Student: The target is a galectin from Daphnia: MVQKLRFQTILSHFQSVVEASVYTLFRSSLLRMGRTVSLKHPDVPVAHQIDGGKLEVGDKVELKGEPLEHAERFMVNFVDKSTHHCVFHLDFRFNEGDAYHKAVVRNSNHPHGHWGAEERSDNPLQRGKSFKIQIKVLADRFSVEVDDDHHFDFNHRVSLGDADLIEIQGDVKIKSVKIKE

The starting binder is this nanobody: QVQLVETGGGLVQPGGSLRLSCTASGFTFKTAAMNWVRQAPGKGLEWLSGISGLLDLPYYADSVKGRFTISRDNAKNTLYLQMNSLQPDDTAVYFCAKSEFFDLAFIGDIGAFAYWGQGTQVTVSS

Computed backbone of the complex, before any changes:
């Protein structure tokens, strides 16, 4: 009887360890299968923490909104909270002094905290006009598409890194944010 | 109108402590990333520490990590820097600063800081 009870106790412990391992693997698989987060009319600034992980290849961010009537700039940042480094800085500028200042600026200070050379494209957005911006995380770059029409990229400078925070800030009204993470 | 006013500087002996304050007005303090920067005599600007808006995440330069502690009181619109184990090399004018927007990504980017206090002198000597 005592030996039978000890055997059952050992089996129960072994089953508990196996079940814990299965739950861990199952959770990891669910996170990797993607999760959609939807924010409706969030106040700006927006700070969204990626639940249980970091930004990964295959993740997508869709932004619907409208630059304010007097917008100077707004930005979307993919940030590593532990270092404060921006893996991808996407900055829409609206100043009309000359064409050089009205741009979509892309940069990173990952991983050393030093900003690299800015990559610039013409800004397709207009003050007061609704937009859709889609950001896709690819193995070698971020791919950005505006209104299914304009496209620009940003190659990962050193690596995709460990961004775990998505920030949206500046002179913009946001209608929705959809994040497939 | 953005205003930043530092207080709490002074003369302290080596190994001593000081707490600096920066009182802020003219913007929504709790959403702004805030920074401490110093300038030693005859030297350039050195970023020391920053704290994010909303999440209040603290960051430190390696030169001060473990000795300095940044904090904020959003109810009082006040940024703090607790400085311990001060040495003569810490002698400087200390500034609080922020960028145009609150921005975690611009913590530590001195070139992006649009608003500065007038500074407070800290002198560490025997």
């Amino acid at each position: 009887m005592v030996q039978k009870l000890r055997f059952q106790t050992i089996l129960s412990h072994f089953q508990s360890v196996v079940e814990a391992s299965v739950y861990t693997l199952f959770r990891s698989s669910l996170l990797r299968m993607g999760r959609t987060v939807s924010l409706k009319h969030p106040d700006v600034p927006v700070a969204h923490q990626i639940d249980g992980g970091k930004l990964e290849v295959g993740d997508k961010v869709e932004l619907k909104g409208e630059p304010l009537e007097h917008a100077e700039r707004f930005m979307v940042n993919f940030v590593d909270k532990s270092t404060h480094h921006c893996v991808f800085h996407l900055d829409f500028r609206f100043n009309e002094g000359d064409a050089y200042h009205k741009a979509v600026v892309r940069n990173s200070n990952h991983p050393h905290g030093h900003w690299g050379a800015e990559e610039r494209s013409d800004n397709p957005l207009q003050r007061g006009k609704s937009f859709k911006i889609q950001i896709k995380v690819l193995a070698d770059r971020f791919s950005v598409e505006v209104d299914d029409d304009h496209h620009f990229d940003f190659n990962h400078r050193v690596s995709l890194g460990d961004a775990d925070l998505i920030e949206i800030q500046g002179d913009v009204k946001i209608k929705s944010v959809k994040i497939k993470e | 109108q953005v205003q930043l006013v530092e207080t709490g500087g002074g003369l302290v002996q080596p190994g001593g402590s000081l707490r600096l304050s920066c009182t802020a007005s003219g913007f929504t303090f709790k959403t702004a990333a805030m920074n401490w920067v110093r300038q030693a005599p005859g030297k350039g600007l050195e970023w020391l520490s920053g704290i994010s808006g909303l999440l209040d995440l603290p960051y430190y330069a390696d030169s001060v990590k473990g000795r300095f502690t940044i904090s904020r009181d959003n109810a009082k619109n006040t940024l703090y820097l607790q400085m311990n184990s001060l040495q003569p090399d810490d002698t400087a004018v200390y500034f609080c600063a922020k960028s145009e927007f609150f921005d975690l990504a611009f913590i530590g980017d001195i070139g992006a800081f649009a608003y500065w206090g007038q500074g407070t002198q800290v002198t560490v000597s025997s």

Where do they meet?

Tutor: On a face of target strands and neighbouring loops. Numbering each chain sequentially, the binder's CDR1 touches target P45, CDR2 spans target P45, Q49 and K81, and CDR3 reaches target M75, H84, W115 and E167. All structures and outcomes here are computed, and none is measured.

Student: How does binding shift, if at all, with I107L?

Tutor: It is predicted to shift upward, and this design becomes the template, the best so far on which changes are made. This CDR3 residue still rests against target H84 but loses its backbone hydrogen bond there, and the binder repositions. Those contacts don't explain the gain.

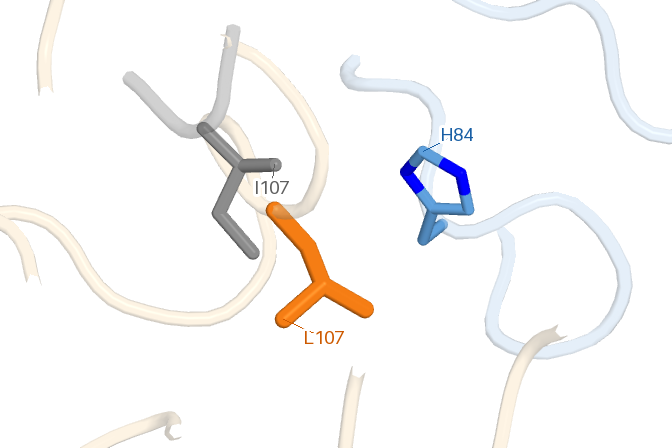
I107L beside target H84, with the old side chain gray, the new one orange and the target blue. These views use one predicted model apiece and draw its polar contacts as dashes; the text follows the consensus of the predictions, so the two can differ.

Student: Does D103M bring stronger binding than the template's?

Tutor: Yes, stronger binding is predicted, and the change stays. In CDR3, aspartate touched only target Q169; as the pose adjusts, methionine also reaches M75, N77, E167 and I168. Removing a negative charge that started near target E167 may help too.

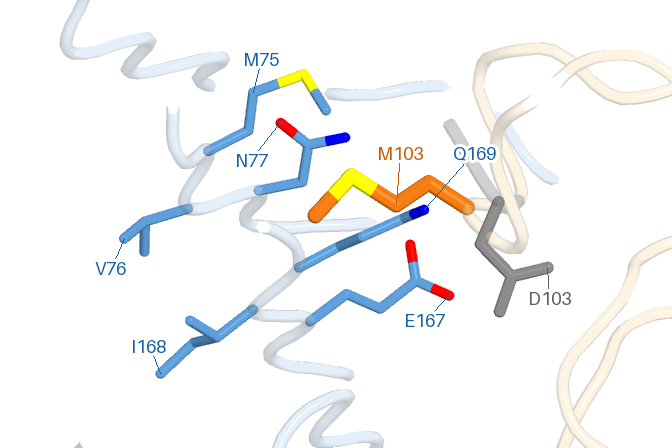
D103M among target M75, N77, E167, I168 and Q169.

Student: Is A105I favourable or unfavourable for binding?

Tutor: Unfavourable, by prediction. This CDR3 alanine nestles against target C86 and W115, its backbone bonding to N109. Isoleucine instead lies by target V79 and H84, with a backbone bond to E167, suggesting that extra bulk displaces the loop.

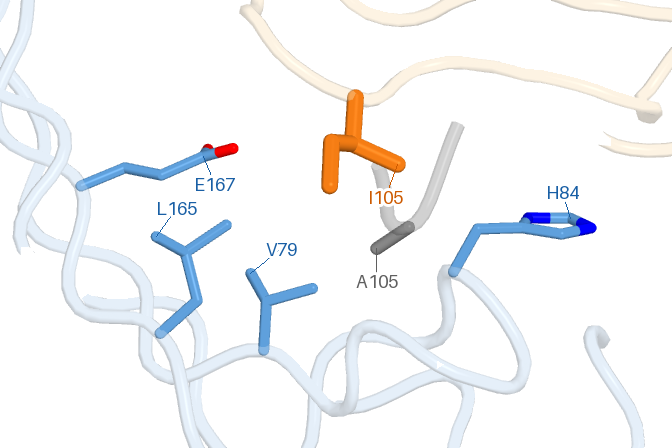
A105I near target V79, H84 and E167, with the old binder laid onto the new pose.

Student: Which way, if any, does Y59T move binding?

Tutor: Downward, in the model. The CDR2 tyrosine hydrogen-bonds to the backbone of target K81 and leans on K81 and H84. Threonine bonds to H84 but seems too short to reach K81.

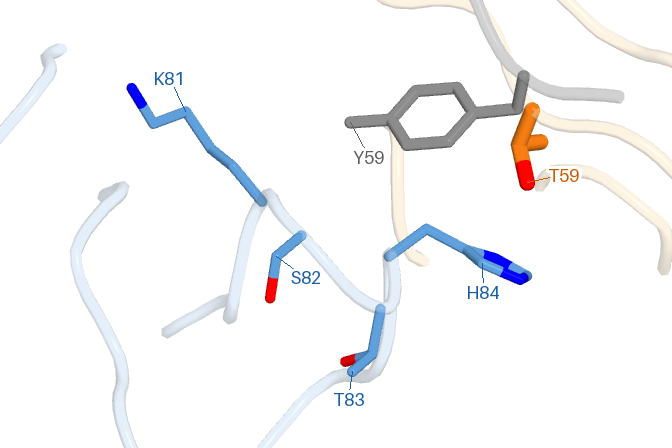
Y59T beside target K81, S82, T83 and H84.

Student: Does L107H strengthen binding?

Tutor: No, predicted binding weakens. Leucine only grazes target H84 in this template, and histidine just brushes H85. The binder shifts and its M103 loses target E167 and I168, so the cost may arise elsewhere in the loop.

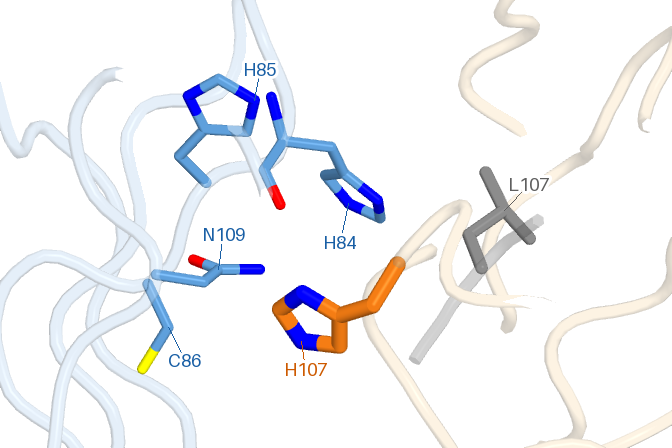
L107H near target H84, H85, C86 and N109.

Student: Tell me whether M103S is favourable or unfavourable.

Tutor: Favourable in the prediction, so it joins the template. Methionine's broad contact gives way to hydrogen bonds from serine to target N77 and E167, plus a backbone bond to Q169. A small hydroxyl appears to suit these polar neighbours better than a long, greasy chain.

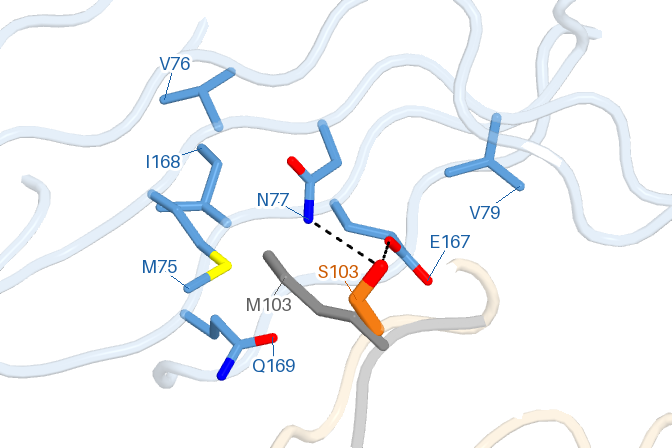
M103S among target M75, N77, E167 and Q169.

Student: How does binding respond to L107Y?

Tutor: The prediction drops sharply. Leucine's backbone now bonds to target H84, whereas tyrosine merely skims G113. The binder moves, separating its S103 from target N77 and its L104 from target V79 and L165. The large ring may be hard to accommodate.

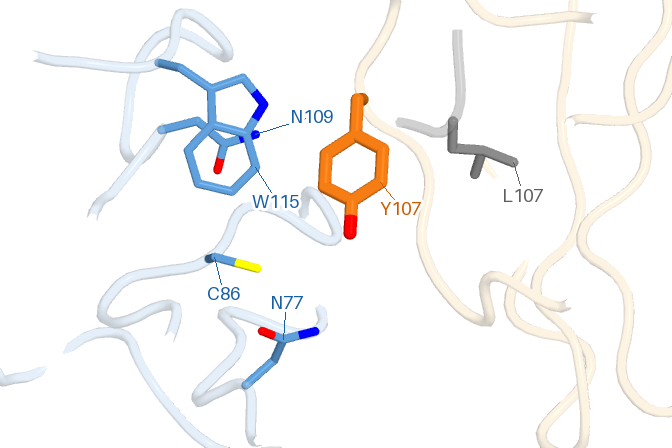
L107Y with target N77, C86, N109 and W115, the old binder laid onto the new pose.

Student: Does Y59H bind more strongly than the template?

Tutor: No, modelled binding is much weaker. Histidine keeps a ring against target H84 but loses K81, probably for lack of tyrosine's far-reaching hydroxyl. Binder A105 also lets go of target N109 and W115.

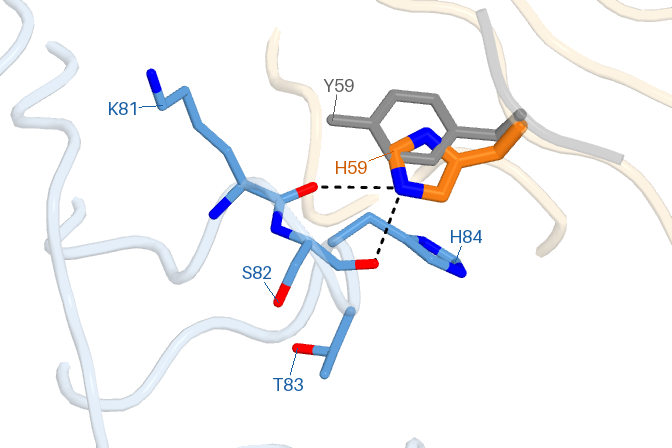
Y59H beside target K81, S82, T83 and H84.

Student: Is A105M favourable or unfavourable?

Tutor: It is computed to be unfavourable. Methionine keeps target C86 and W115 and adds N77 and H89, but the backbone bond to N109 disappears. Binder F101 loses target M75, and binder F106 loses target W115. The added reach apparently costs its neighbours their seating.

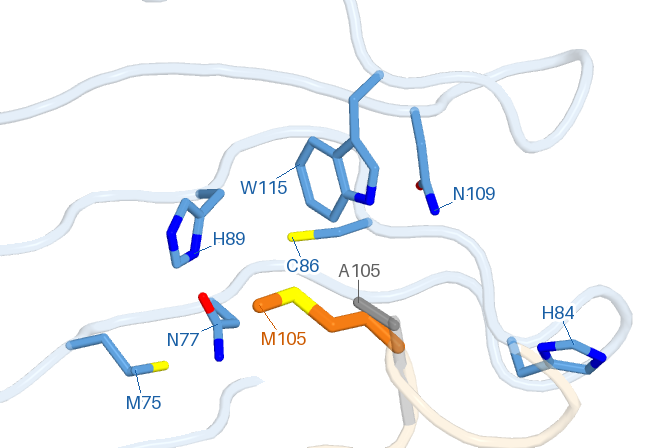
A105M among target N77, C86, H89, N109 and W115.

Student: How does A105I shift binding on the present template, with serine at 103?

Tutor: Far downward, the model says. This time isoleucine stays by target C86 and W115 and adds V79, yet the bond to N109 again goes. Every larger replacement loses that bond, which suggests that alanine's smallness lets the backbone approach.

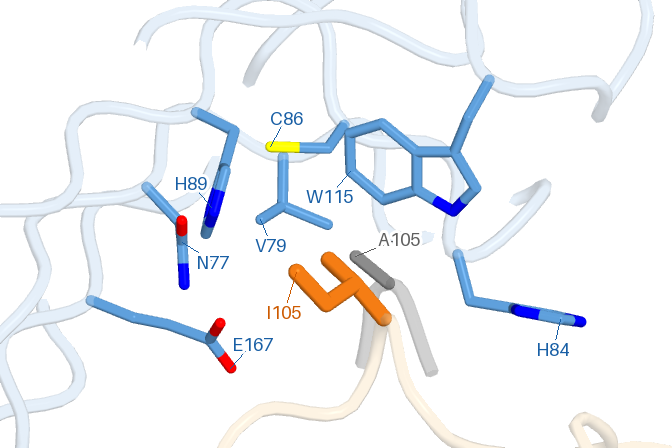
A105I among target V79, C86 and W115.

Student: Does Y59N give stronger binding?

Tutor: No, weaker binding is expected. Like threonine, asparagine hydrogen-bonds to target H84 and gives up K81, while binder S103 loses its bonds to target N77 and Q169. A bond to H84 seems a poor substitute for tyrosine's reach.

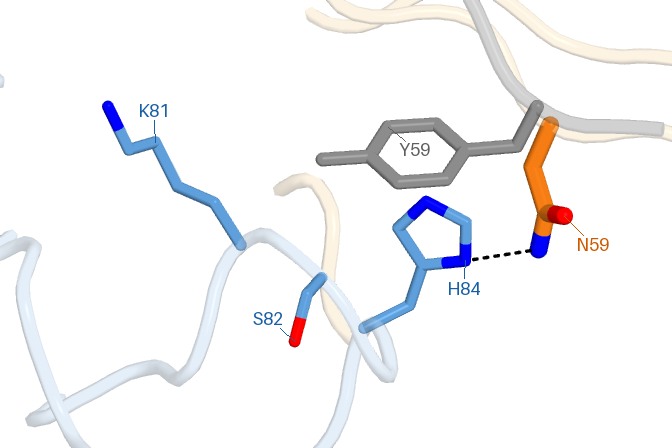
Y59N beside target K81, S82 and H84.

Student: Would you call F113L favourable or unfavourable?

Tutor: Favourable, as modelled, and it is carried forward. Neither phenylalanine nor leucine at this CDR3 position makes lasting contact with the target, so the interface offers no explanation. An effect on how the loop sits is only a guess.

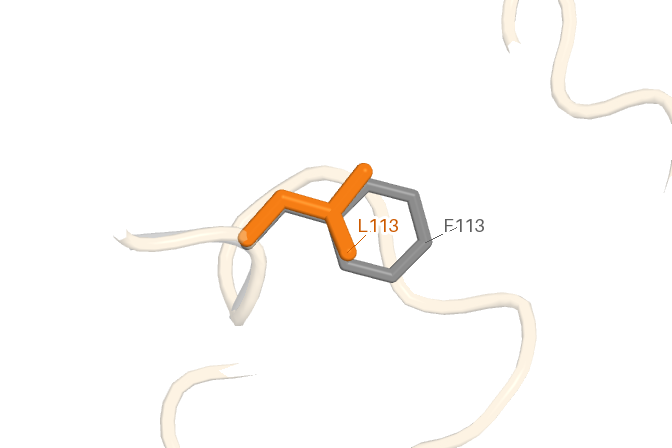
F113L, with no target residue close enough to be drawn.

Student: What shift, if any, comes with F101V?

Tutor: A large predicted fall. The CDR3 phenylalanine lies against target R73 and M75, while valine reaches only M75. An aromatic face can pair well with arginine's flat, charged group, which may be what is missed.

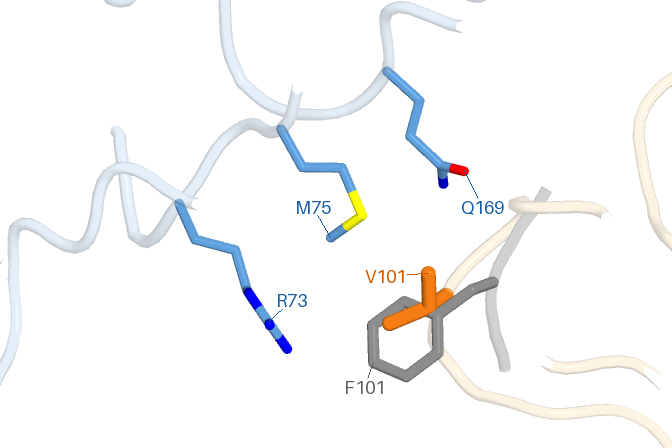
F101V near target R73, M75 and Q169.

Student: Does L57W improve on the template's binding?

Tutor: No, computed binding weakens. The CDR2 leucine touches target K81, and tryptophan extends that to Q49 and L165. However, binder L55 loses target Q49, so the big ring may simply crowd out a neighbour.

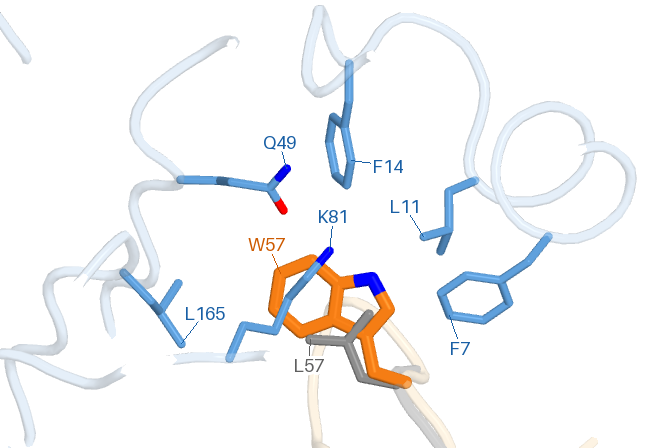
L57W near target Q49, K81 and L165, with the old binder laid onto the new pose.

Student: With F113L in place, is L107Y favourable or unfavourable?

Tutor: Strongly unfavourable in the prediction. Leucine and tyrosine both sit against target H84 here, so the contacts leave the drop unexplained.

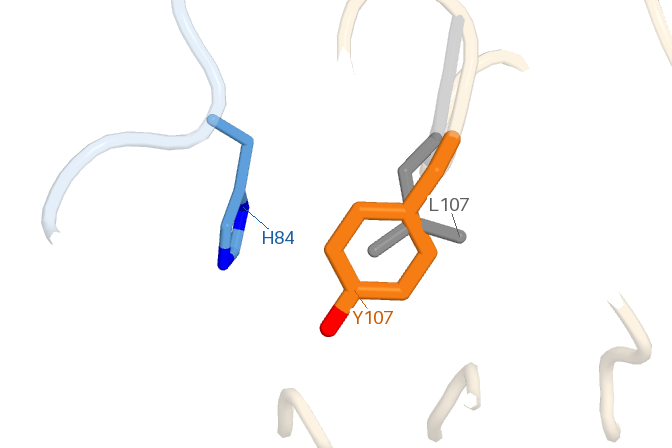
L107Y beside target H84.

Student: How does binding shift with S103L?

Tutor: Steeply downward, as computed. Leucine touches target M75, E167 and Q169, but serine's hydrogen bonds to N77, E167 and Q169 are gone. As with methionine, nonpolar contact seems worth less here than those bonds.

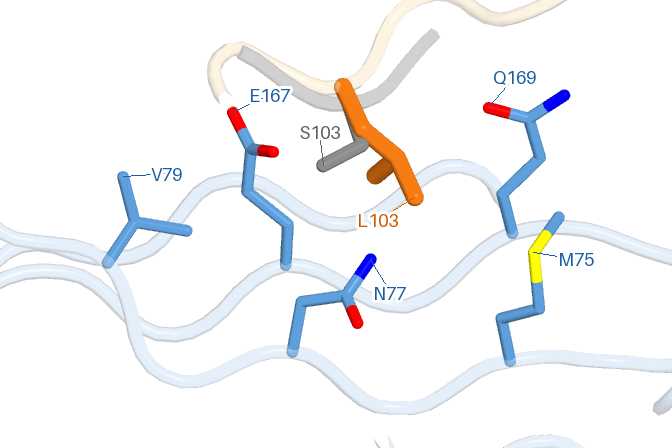
S103L among target M75, N77, E167 and Q169.

Student: Does L54Y make binding stronger?

Tutor: No, it is predicted to weaken greatly. This CDR2 leucine rests on target P45, whereas tyrosine hydrogen-bonds to that proline's backbone. Binder T31 loses target P45 and binder L55 loses target A47, so the new bond probably fails to repay the lost nonpolar fit.

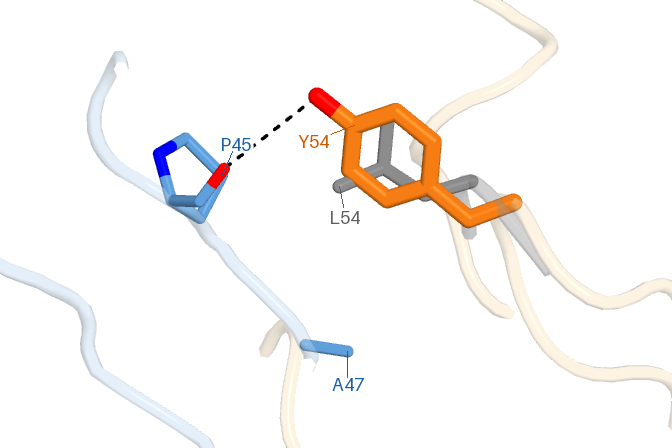
L54Y beside target P45 and A47.

Student: Tell me whether L104P is favourable or unfavourable.

Tutor: Unfavourable, according to the model. The CDR3 leucine fits against target V79, H84 and L165, its backbone bonding to E167. Proline loses V79 and bonds to H84 instead, while binder S103 loses its bonds to target N77 and Q169. Proline's rigid ring and missing amide hydrogen plausibly disturb this stretch.

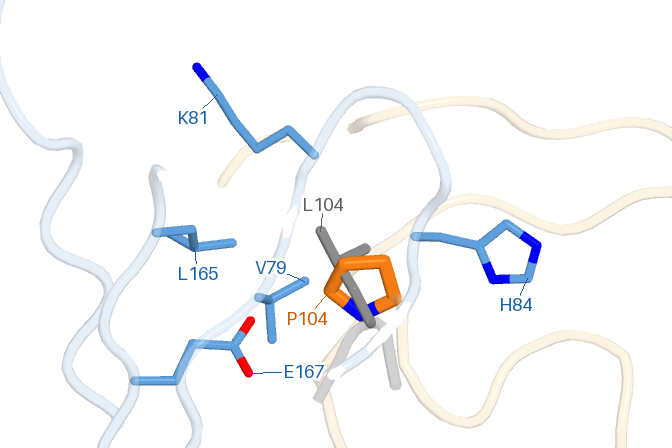
L104P among target V79, H84, L165 and E167.

Student: Which design is best overall?

Tutor: The one carrying I107L+D103S+F113L, with serine reached by way of methionine. It is predicted to bind far better than the start, and its interface is modelled with confidence. Its sequence is: QVQLVETGGGLVQPGGSLRLSCTASGFTFKTAAMNWVRQAPGKGLEWLSGISGLLDLPYYADSVKGRFTISRDNAKNTLYLQMNSLQPDDTAVYFCAKSEFFSLAFLGDIGALAYWGQGTQVTVSS

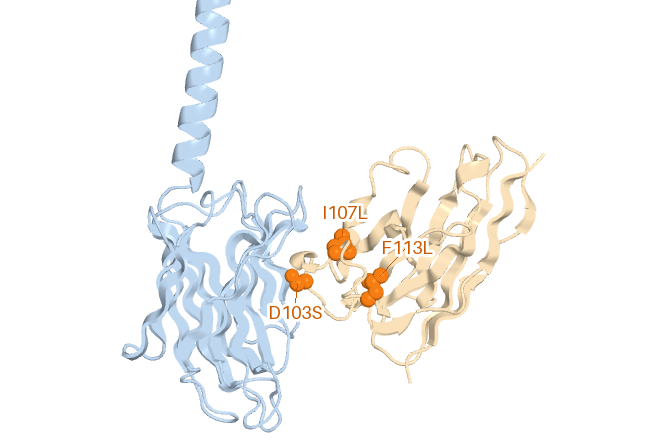
The final complex, with the target pale blue, the binder pale orange and the side chains that differ from the start as orange spheres.

Student: So what does this target want from a binder?

Tutor: The predictions favour a CDR3 held close by hydrogen bonds and flanked by nonpolar contacts. That means a small hydroxyl at 103 for target N77 and E167, leucine at 104 for target V79 and L165, and a tiny alanine at 105 whose backbone can reach target N109. Aromatic F101 covers target R73 and M75. Binder F102 and F106 meet target Q169 and W115 respectively, though neither is varied. Leucine is preferred at 107 and 113, for unclear reasons.

In CDR2, they favour tyrosine at 59 to reach the backbone of target K81, and leucines at 54 and 57 against target P45 and K81. They disfavour shorter residues at 59 or 101, aspartate or greasy chains at 103, proline at 104, bulk at 105, and aromatic rings at 54, 57 or 107.